The starting design was an antibody Fv directed at a ketosteroid isomerase-like protein from Actinomycetes. It sat with its long CDR-H3 reaching in among the target's helices and strands, while the other loops met the surrounding surface.

Target sequence: MAELEATVRRMMTAFDQKDWDTIRTLTTEDAQGVDEVSRRWLRGAKEIDAYYAELSPLMGAISSELNDVHELDWGDTGLVTCWLEQDYEFDGRQQHVSSPTTVVLRKAEDQWQIALMHTIPLPEEE

Starting design: VH: EVQLVESGGGLVQPGRSLRLSCTASGFTISKYFMSWVRQAPGKGLEWVAEINKHKDTIHTEYAESVKGRFTISRDDSKSIVYLQMNSLRTEDTALYYCTRDNVFQSPFFSYPAVYIDVWGKGTTVTVSS VL: DIQMTQSPSSVSASVGDRVTITCRASQSVLSALNWYQQKPGKAPKLLIYAASRLESGVPSRFSGSGSGTDFTLTISSLQPEDFASYFCQQSRRGPMTFGGGTKVEME

Structure prediction before any mutation:
Amino acid sequence: MAELEATVRRMMTAFDQKDWDTIRTLTTEDAQGVDEVSRRWLRGAKEIDAYYAELSPLMGAISSELNDVHELDWGDTGLVTCWLEQDYEFDGRQQHVSSPTTVVLRKAEDQWQIALMHTIPLPEEE
Amino acid sequence: EVQLVESGGGLVQPGRSLRLSCTASGFTISKYFMSWVRQAPGKGLEWVAEINKHKDTIHTEYAESVKGRFTISRDDSKSIVYLQMNSLRTEDTALYYCTRDNVFQSPFFSYPAVYIDVWGKGTTVTVSS
Amino acid sequence: DIQMTQSPSSVSASVGDRVTITCRASQSVLSALNWYQQKPGKAPKLLIYAASRLESGVPSRFSGSGSGTDFTLTISSLQPEDFASYFCQQSRRGPMTFGGGTKVEME
């Protein structure tokens, strides 16, 4: 398993386990993401941590799998693209989400950290 | 093209039963949460029950006001959702809508938003002595 | 249960007017707030989901805003077909609950 892919998979395992401490070690201080529901950028560790403090009490069981993983290693910057398949439970409701996913990573002190994670949650086809 | 059509409403006495049917067309009902929402005359909207399929498991939920008396079910081969209403009370009098629920959820960074994207025309249930 | 309070209960307006309807939740619903339009004798119709997302086919004169407990539906320039009742509905926590409605009627 390549180093970039392994970092993303470890992030997904930590997310499924609600292991926020591990997530913090795997992400940059200036990491970013988008909350598509509220249409808001989350920028930096403080904002992301505050958001997950609100989210965590609502989260039930989560199971994530990565498929069709491709990575590009550009030295100090890495790119991972994949399909993210997740089963979610929120407020007693169970849902499956399939999302093309892009992850930008930066290398610091010989360790990869996630700097950006974007997903595009796709509705099921009609 | 996407359509929900309810039937089976009527006038009944308290304590009796009715079964409502909701026929869906233009989409596959097993891919969605399906629900019943009712509207008493001159009043607001009240969610009643929902049914969904996750993998091979059927899940149902009910409003407290109807739990133990109402049963939601579905027949995917016929594209029909049912609401069996037993031990009817006068406060069950309403226009009953069949609804299709959708979920907007993003991994990592969102709370899910559940919303009703399709409503049926409704069928009237009147419970009076 | 999360209680939803809409105001005003009714508003008289003319074509071309800007109309604002508010919805308040008894506790935070984050962005899990939807808006529906219901014309007399008809079923409700989805306008906005997730507080601010316009449903496909809904005119851009409709907009939603807010998060947490306070939400607003705005019609920027009222059209004749917009005279109807409007309902908010939270979906953060079961049971899903609706506001009491706001009737927009011709002045």
């Amino acid at each position: 398993m390549a180093e970039l892919e392994a970092t993303v998979r470890r992030m997904m395992t930590a997310f499924d386990q609600k292991d926020w401490d591990t997530i913090r070690t795997l992400t940059t201080e200036d990491a970013q993401g988008v909350d598509e529901v509220s249409r808001r950028w989350l920028r930096g560790a403080k904002e992301i941590d505050a958001y997950y403090a609100e989210l965590s009490p609502l989260m039930g069981a989560i199971s994530s799998e990565l498929n069709d993983v491709h990575e590009l290693d550009w030295g100090d910057t890495g790119l991972v693209t994949c399909w993210l398949e997740q089963d979610y439970e929120f407020d007693g409701r169970q849902q499956h989400v399939s999302s093309p996913t892009t992850v930008v990573l930066r290398k610091a002190e010989d360790q990869w950290q996630i700097a950006l994670m974007h997903t595009i949650p796709l509705p099921e086809e009609e | 093209e996407v359509q929900l059509v309810e039937s089976g409403g009527g006038l009944v006495q308290p304590g009796r039963s009715l079964r409502l049917s909701c026929t869906a067309s233009g989409f596959t009902i097993s891919k969605y949460f399906m629900s019943w929402v009712r509207q008493a005359p001159g009043k607001g909207l009240e969610w009643v029950a929902e049914i969904n399929k996750h993998k091979d498991t059927i899940h149902t939920e009910y409003a407290e006001s109807v739990k133990g008396r109402f049963t939601i079910s579905r027949d995917d081969s016929k594209s029909i959702v049912y609401l069996q209403m037993n031990s009817l009370r006068t406060e069950d009098t309403a226009l009953y809508y069949c609804t299709r629920d959708n979920v907007f959820q993003s991994p990592f960074f969102s709370y899910p938003a559940v919303y009703i994207d399709v409503w049926g025309k409704g069928t009237t249930v009147t419970v009076s002595s | 249960d999360i209680q939803m309070t809409q105001s005003p209960s009714s508003v008289s307006a003319s074509v071309g007017d800007r109309v604002t309807i508010t919805c308040r939740a008894s506790q935070s619903v984050l962005s899990a707030l939807n808006w529906y339009q219901q014309k007399p004798g008809k079923a409700p119709k989805l306008l906005i989901y997730a507080a601010s997302r316009l449903e496909s086919g809904v005119p851009s004169r409709f907009s939603g805003s807010g998060s947490g407990t306070d939400f607003t539906l705005t019609i920027s320039s009222l059209q004749p077909e917009d005279f109807a009742s409007y309902f908010c509905q939270q979906s953060r926590r079961g049971p899903m609950t609706f506001g009491g409605g706001t009737k927009v009627e011709m002045e």

All structures and binding outcomes here were computed, not measured. Binder residues carry H: or L: for the heavy or light chain, target residues have no prefix, and numbering is sequential along each chain.

At the tip of CDR-H3, H:F108 lay against M12, F15, L84 and M117, and H:F109 against G33, V34, D35, L42 and Y52. Around them, H:E50 and H:K55 formed salt bridges with R93 and D87. This served as the first working design.

Variant L:R53K was predicted to lower affinity sharply. The CDR-L2 arginine had hydrogen-bonded to the E36 backbone and rested against R39 despite their like charges. With lysine, the complex could not be placed reliably. Lysine keeps the charge, so the flat, hydrogen-bonding end of arginine was probably what mattered.

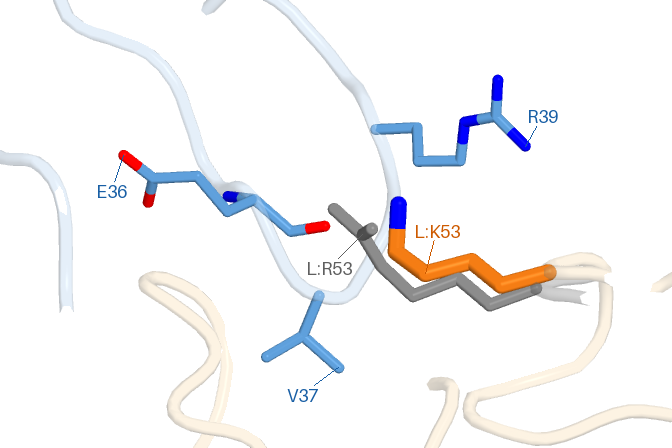
L:R53K, laid onto the earlier pose near E36, V37 and R39, with the old side chain gray, the new one orange and target residues blue. Throughout, dashed lines are the polar contacts of just the one model drawn; some don't hold up in repeat predictions, and the text doesn't count them.

Had H:P112Y been adopted, the target would be expected to be held far more weakly. The CDR-H3 proline had touched F90, and the tyrosine design gave no dependable binding geometry. Proline restricts the backbone, so the mutation may have loosened the loop as well as crowding it.

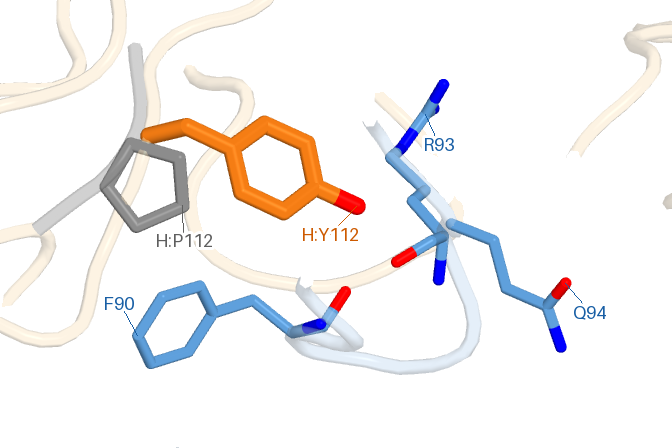
H:P112Y, laid onto the earlier pose beside F90, R93 and Q94.

The H:Y111L mutation severely compromised predicted affinity. This CDR-H3 tyrosine had leaned on the helical residues L55 and L58, with its backbone hydrogen-bonded to Y51. The leucine design found no convincing pose, which suggested that hydrophobic character alone was insufficient here.

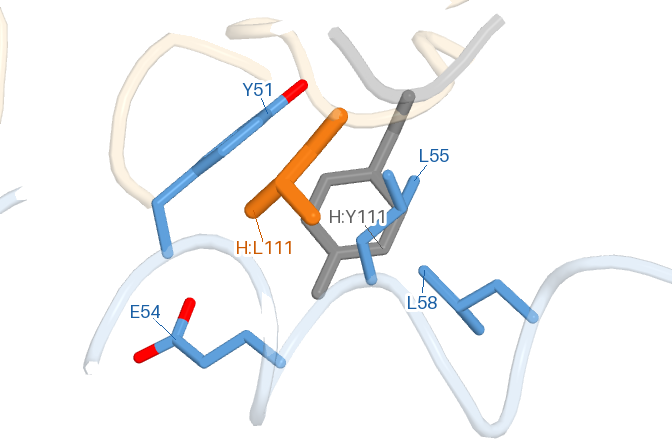
H:Y111L with Y51, E54, L55 and L58.

Modeled next was H:Y111F, which appeared to impair binding greatly. Phenylalanine keeps the ring that had met L55 and L58, yet the placement was again uncertain. That pointed to the missing hydroxyl, although the starting contacts did not explain why: the bond to Y51 came from the backbone.

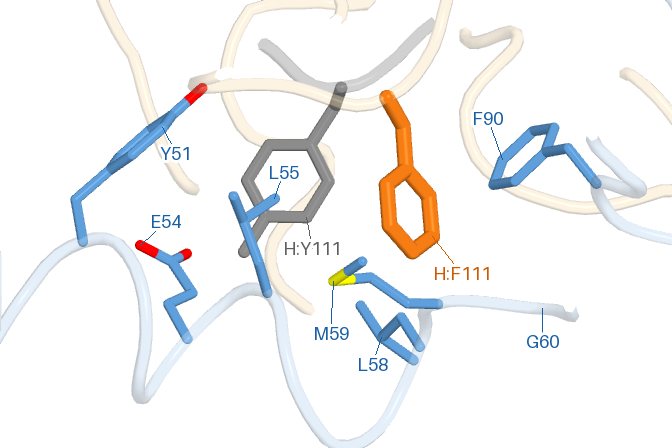
H:Y111F among Y51, E54, L55, L58 and F90.

Variant H:F108L was predicted to enhance affinity. At the loop tip, leucine gave up the ring's contacts with M12, F15 and L84 and a backbone bond to Y88, but kept M117 and the bond to Y52, and reached T119. Nearby, H:S106 gained a hydrogen bond to D35 and the H:P107 backbone one to Q86, while H:F109 lost its bond to Y51. The smaller side chain may have let the whole loop settle better. This became the working design.

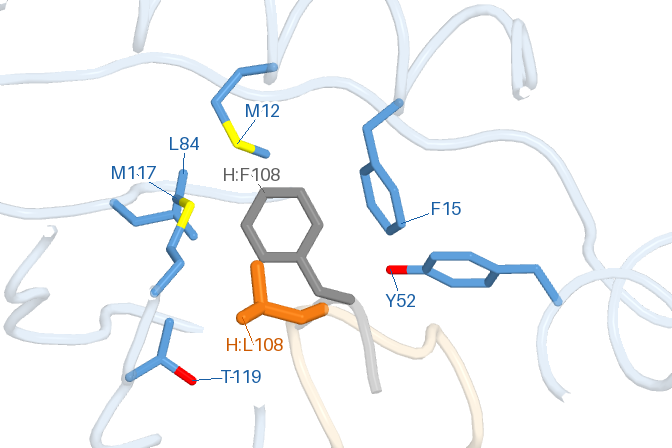
H:F108L with M12, F15, Y52, L84, M117 and T119.

With H:V103S + L:L30H adopted, the modeled hold on the target would have been weaker. The CDR-H3 valine had contacted F90 and Q95, whereas serine only grazed Q95. In CDR-L1, both leucine and histidine made just marginal contact near E54. The bond from H:S106 to D35 also disappeared. Lost valine packing was a plausible cause, but the two mutations were not tested separately.

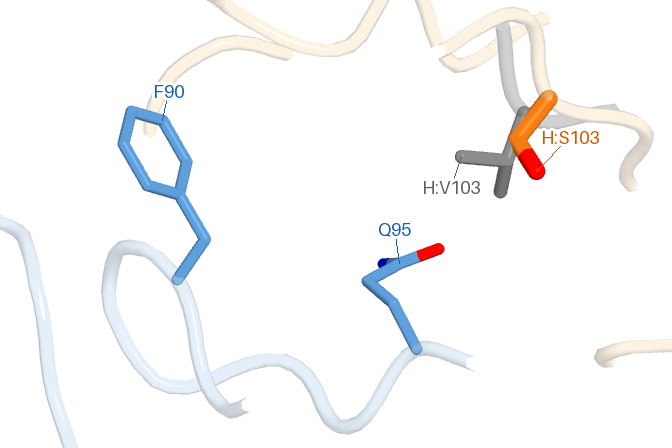
H:V103S beside F90 and Q95.

The H:P107G + L:S31Y pair cut predicted affinity steeply. The CDR-H3 proline had fitted against T119 and P121 and made backbone hydrogen bonds to Q86 and Y88; glycine offered only a backbone bond to T119. In CDR-L1, tyrosine met V37 and S38 just as serine had. The visible losses centered on CDR-H3, including the H:S106 bond to D35, though the tyrosine may have carried its own cost.

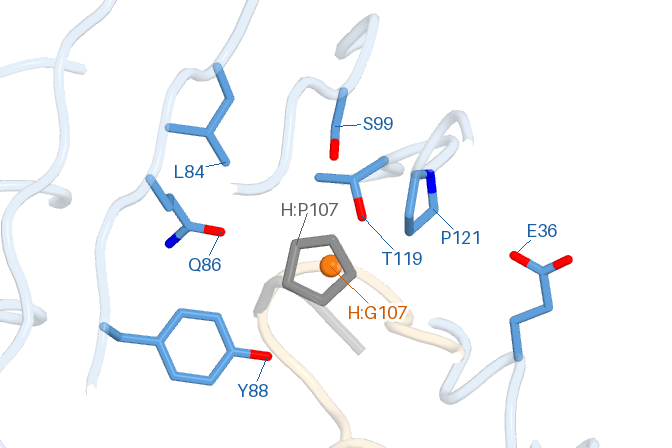
H:P107G with Q86, Y88, T119 and P121.

When H:N52L was modeled, it appeared to impair binding. The CDR-H2 asparagine had hydrogen-bonded to the backbone of Q94. Leucine is similar in size but has no polar group, and it made no lasting contact with the target. This stretch of target backbone seemed to need a hydrogen-bonding partner.

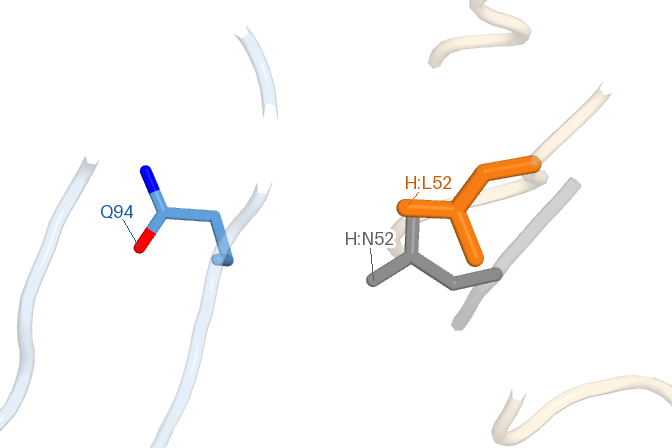
H:N52L next to Q94.

Variant H:F109L + L:R53N was computed to be affinity-lowering. Leucine retained D35, Y51 and Y52 but no longer reached V34, L42 or L55. Asparagine replaced the arginine's bond to the E36 backbone with one to R39, and H:S106 lost its bond to D35. Any benefit from removing a positive charge beside R39 was apparently outweighed by these losses.

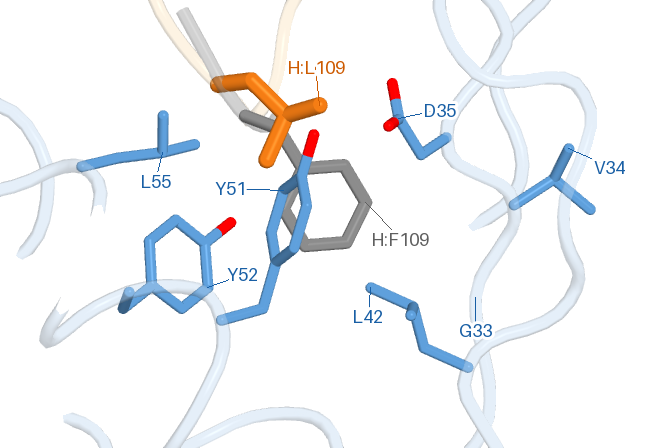
H:F109L among V34, D35, L42, Y51, Y52 and L55.

With H:H54F in place, the target was expected to be held more tightly. The CDR-H2 histidine had lain across Q94, Q95 and H96; phenylalanine kept these and added D87, with no contact changes elsewhere. A slightly larger, nonpolar ring probably covered this strand surface better, since even polar residues offer carbon atoms to pack against. The working design now carried H:F108L + H:H54F.

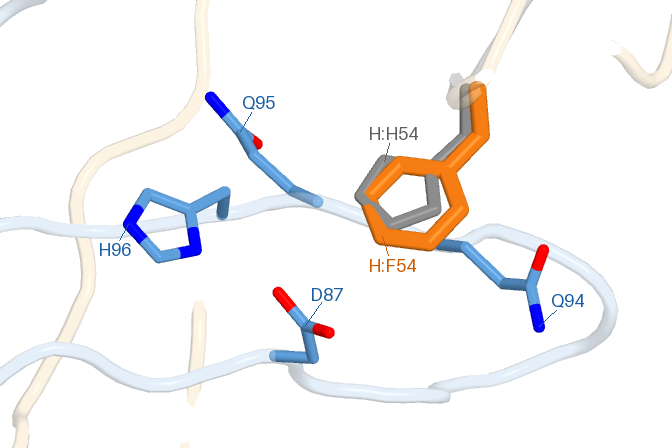
H:H54F against D87, Q94, Q95 and H96.

The H:P107G mutation, this time alone, compromised predicted affinity. Glycine only brushed Q86, T119 and P121, where proline had been well seated, and the neighboring H:S106 lost its hydrogen bonds to D35 and E36. H:L108 picked up M12 and F15 without making up the difference. Proline likely both filled space and held its neighbor in position.

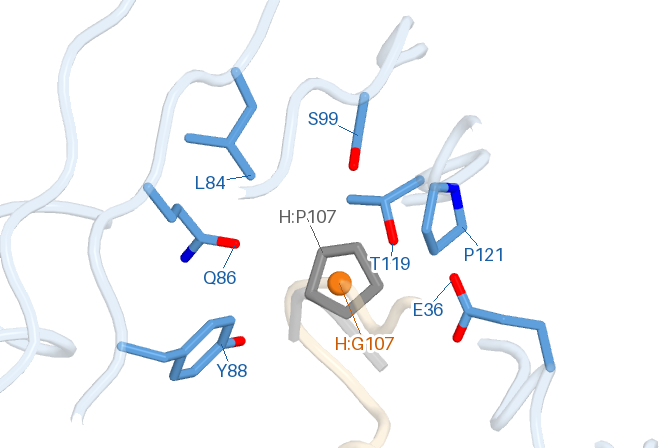
H:P107G with E36, Q86, Y88, S99, T119 and P121.

The model of H:F109T + H:Y111Q indicated impaired binding. Threonine kept Y51 and L55 and made a backbone bond to Y88, but surrendered V34, D35, L42 and Y52. H:Y111, which in this working design rested on V37, became a glutamine touching F90. Removing both rings probably left the site underfilled, though neither mutation could be blamed individually.

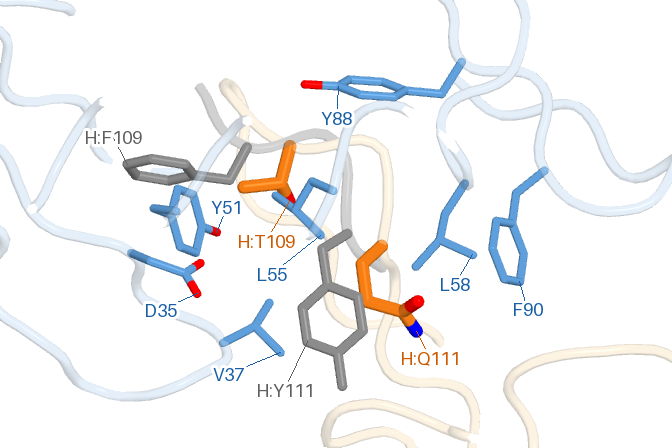
H:F109T + H:Y111Q with D35, V37, Y51, L55, Y88 and F90.

Variant H:F109H was predicted to be strongly affinity-lowering. Phenylalanine had occupied a largely hydrophobic patch including V34, L42, Y51, Y52 and L55, and with histidine no trustworthy complex emerged. A smaller ring whose nitrogens need hydrogen-bond partners was presumably a poor match for those surroundings.

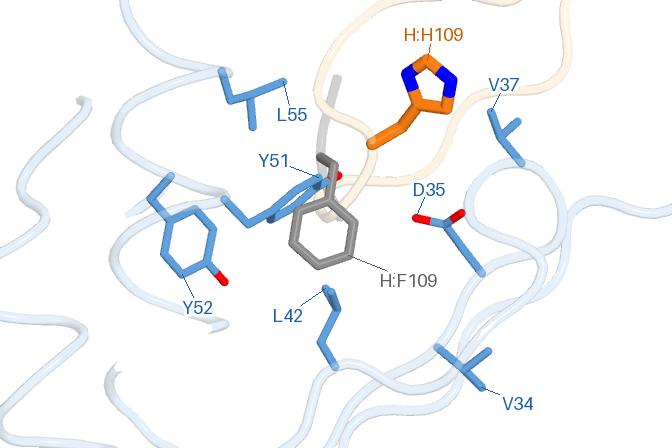
H:F109H among V34, D35, L42, Y51, Y52 and L55.

Had H:F54L + H:Y111L been adopted, the predicted grip would have been far weaker. The mutations removed the ring spanning D87 and Q94 to H96, along with the tyrosine on V37, and left the binding mode unresolved. H:Y111L had already been very damaging alone, so this design said little about leucine at H:54.

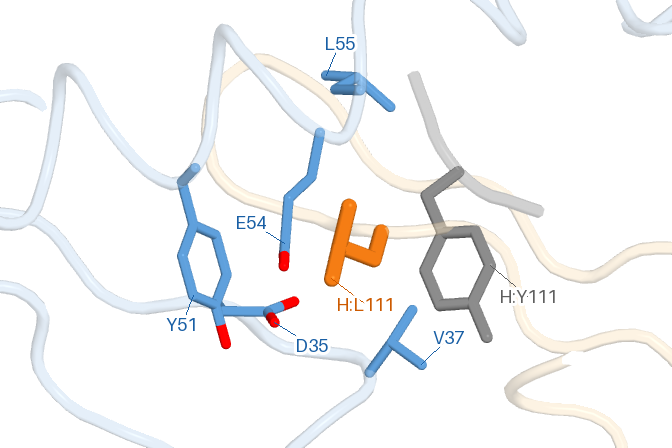
H:Y111L with D35, V37, Y51, E54 and L55.

The H:F104L + H:V114F pair greatly boosted predicted affinity. On one flank of CDR-H3, leucine kept the contact with V37 and released E36. On the other, phenylalanine reached R93 and Q95, where valine had touched F90. H:Q105 gained a hydrogen bond to the H96 backbone and H:P107 added V97 and S99, while contacts from H:L108 to T119, H:F109 to V34 and H:S110 to M59 lapsed. An aromatic ring can lie favorably against arginine and glutamine, and shifting bulk between the flanks may have reseated the loop, but the credit belonged to the pair. Both mutations were kept.

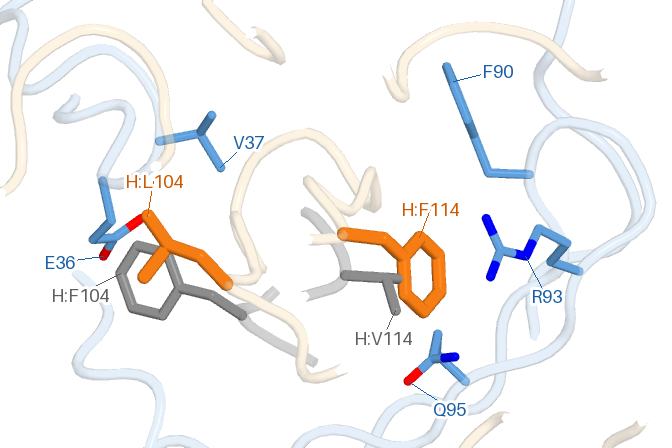
H:F104L + H:V114F with E36, V37, F90, R93 and Q95.

The best design overall was H:H54F + H:F104L + H:F108L + H:V114F. Its interface was modeled with confidence, and it was predicted to bind far better than the start.

Final design: VH: EVQLVESGGGLVQPGRSLRLSCTASGFTISKYFMSWVRQAPGKGLEWVAEINKFKDTIHTEYAESVKGRFTISRDDSKSIVYLQMNSLRTEDTALYYCTRDNVLQSPLFSYPAFYIDVWGKGTTVTVSS VL: DIQMTQSPSSVSASVGDRVTITCRASQSVLSALNWYQQKPGKAPKLLIYAASRLESGVPSRFSGSGSGTDFTLTISSLQPEDFASYFCQQSRRGPMTFGGGTKVEME

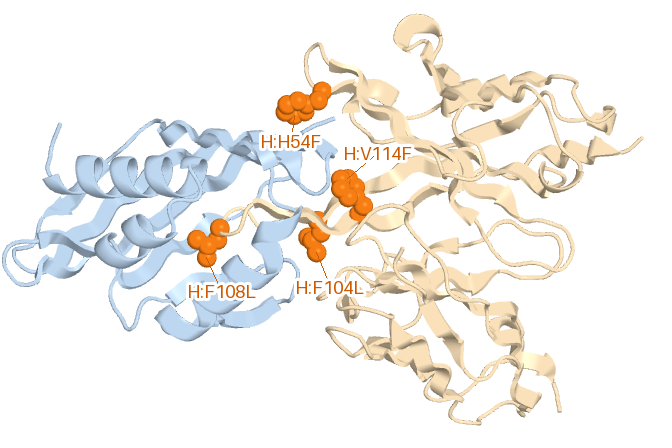
The whole final complex, with the target pale blue, the binder pale orange and the side chains that differ from the start as orange spheres.

For this target, the predictions favored a well-shaped CDR-H3 with bulk in particular places. That meant proline at H:107 and H:112, leucine over phenylalanine at H:108, and a full phenylalanine ring at H:109 against L42, Y51, Y52 and L55. They favored tyrosine at H:111, which in the final complex hydrogen-bonded to D35 and Y51, and leucine at H:104 together with phenylalanine at H:114.

Around that loop, they favored phenylalanine at H:54 over the target's strands, asparagine at H:52 and arginine at L:53 as partners for its backbone, with the salt bridges from H:E50 and H:K55 still present. They argued against replacing the loop prolines, shrinking H:F109 or making it polar, stripping the hydroxyl from H:Y111, and assuming that a conservative swap such as arginine to lysine is harmless.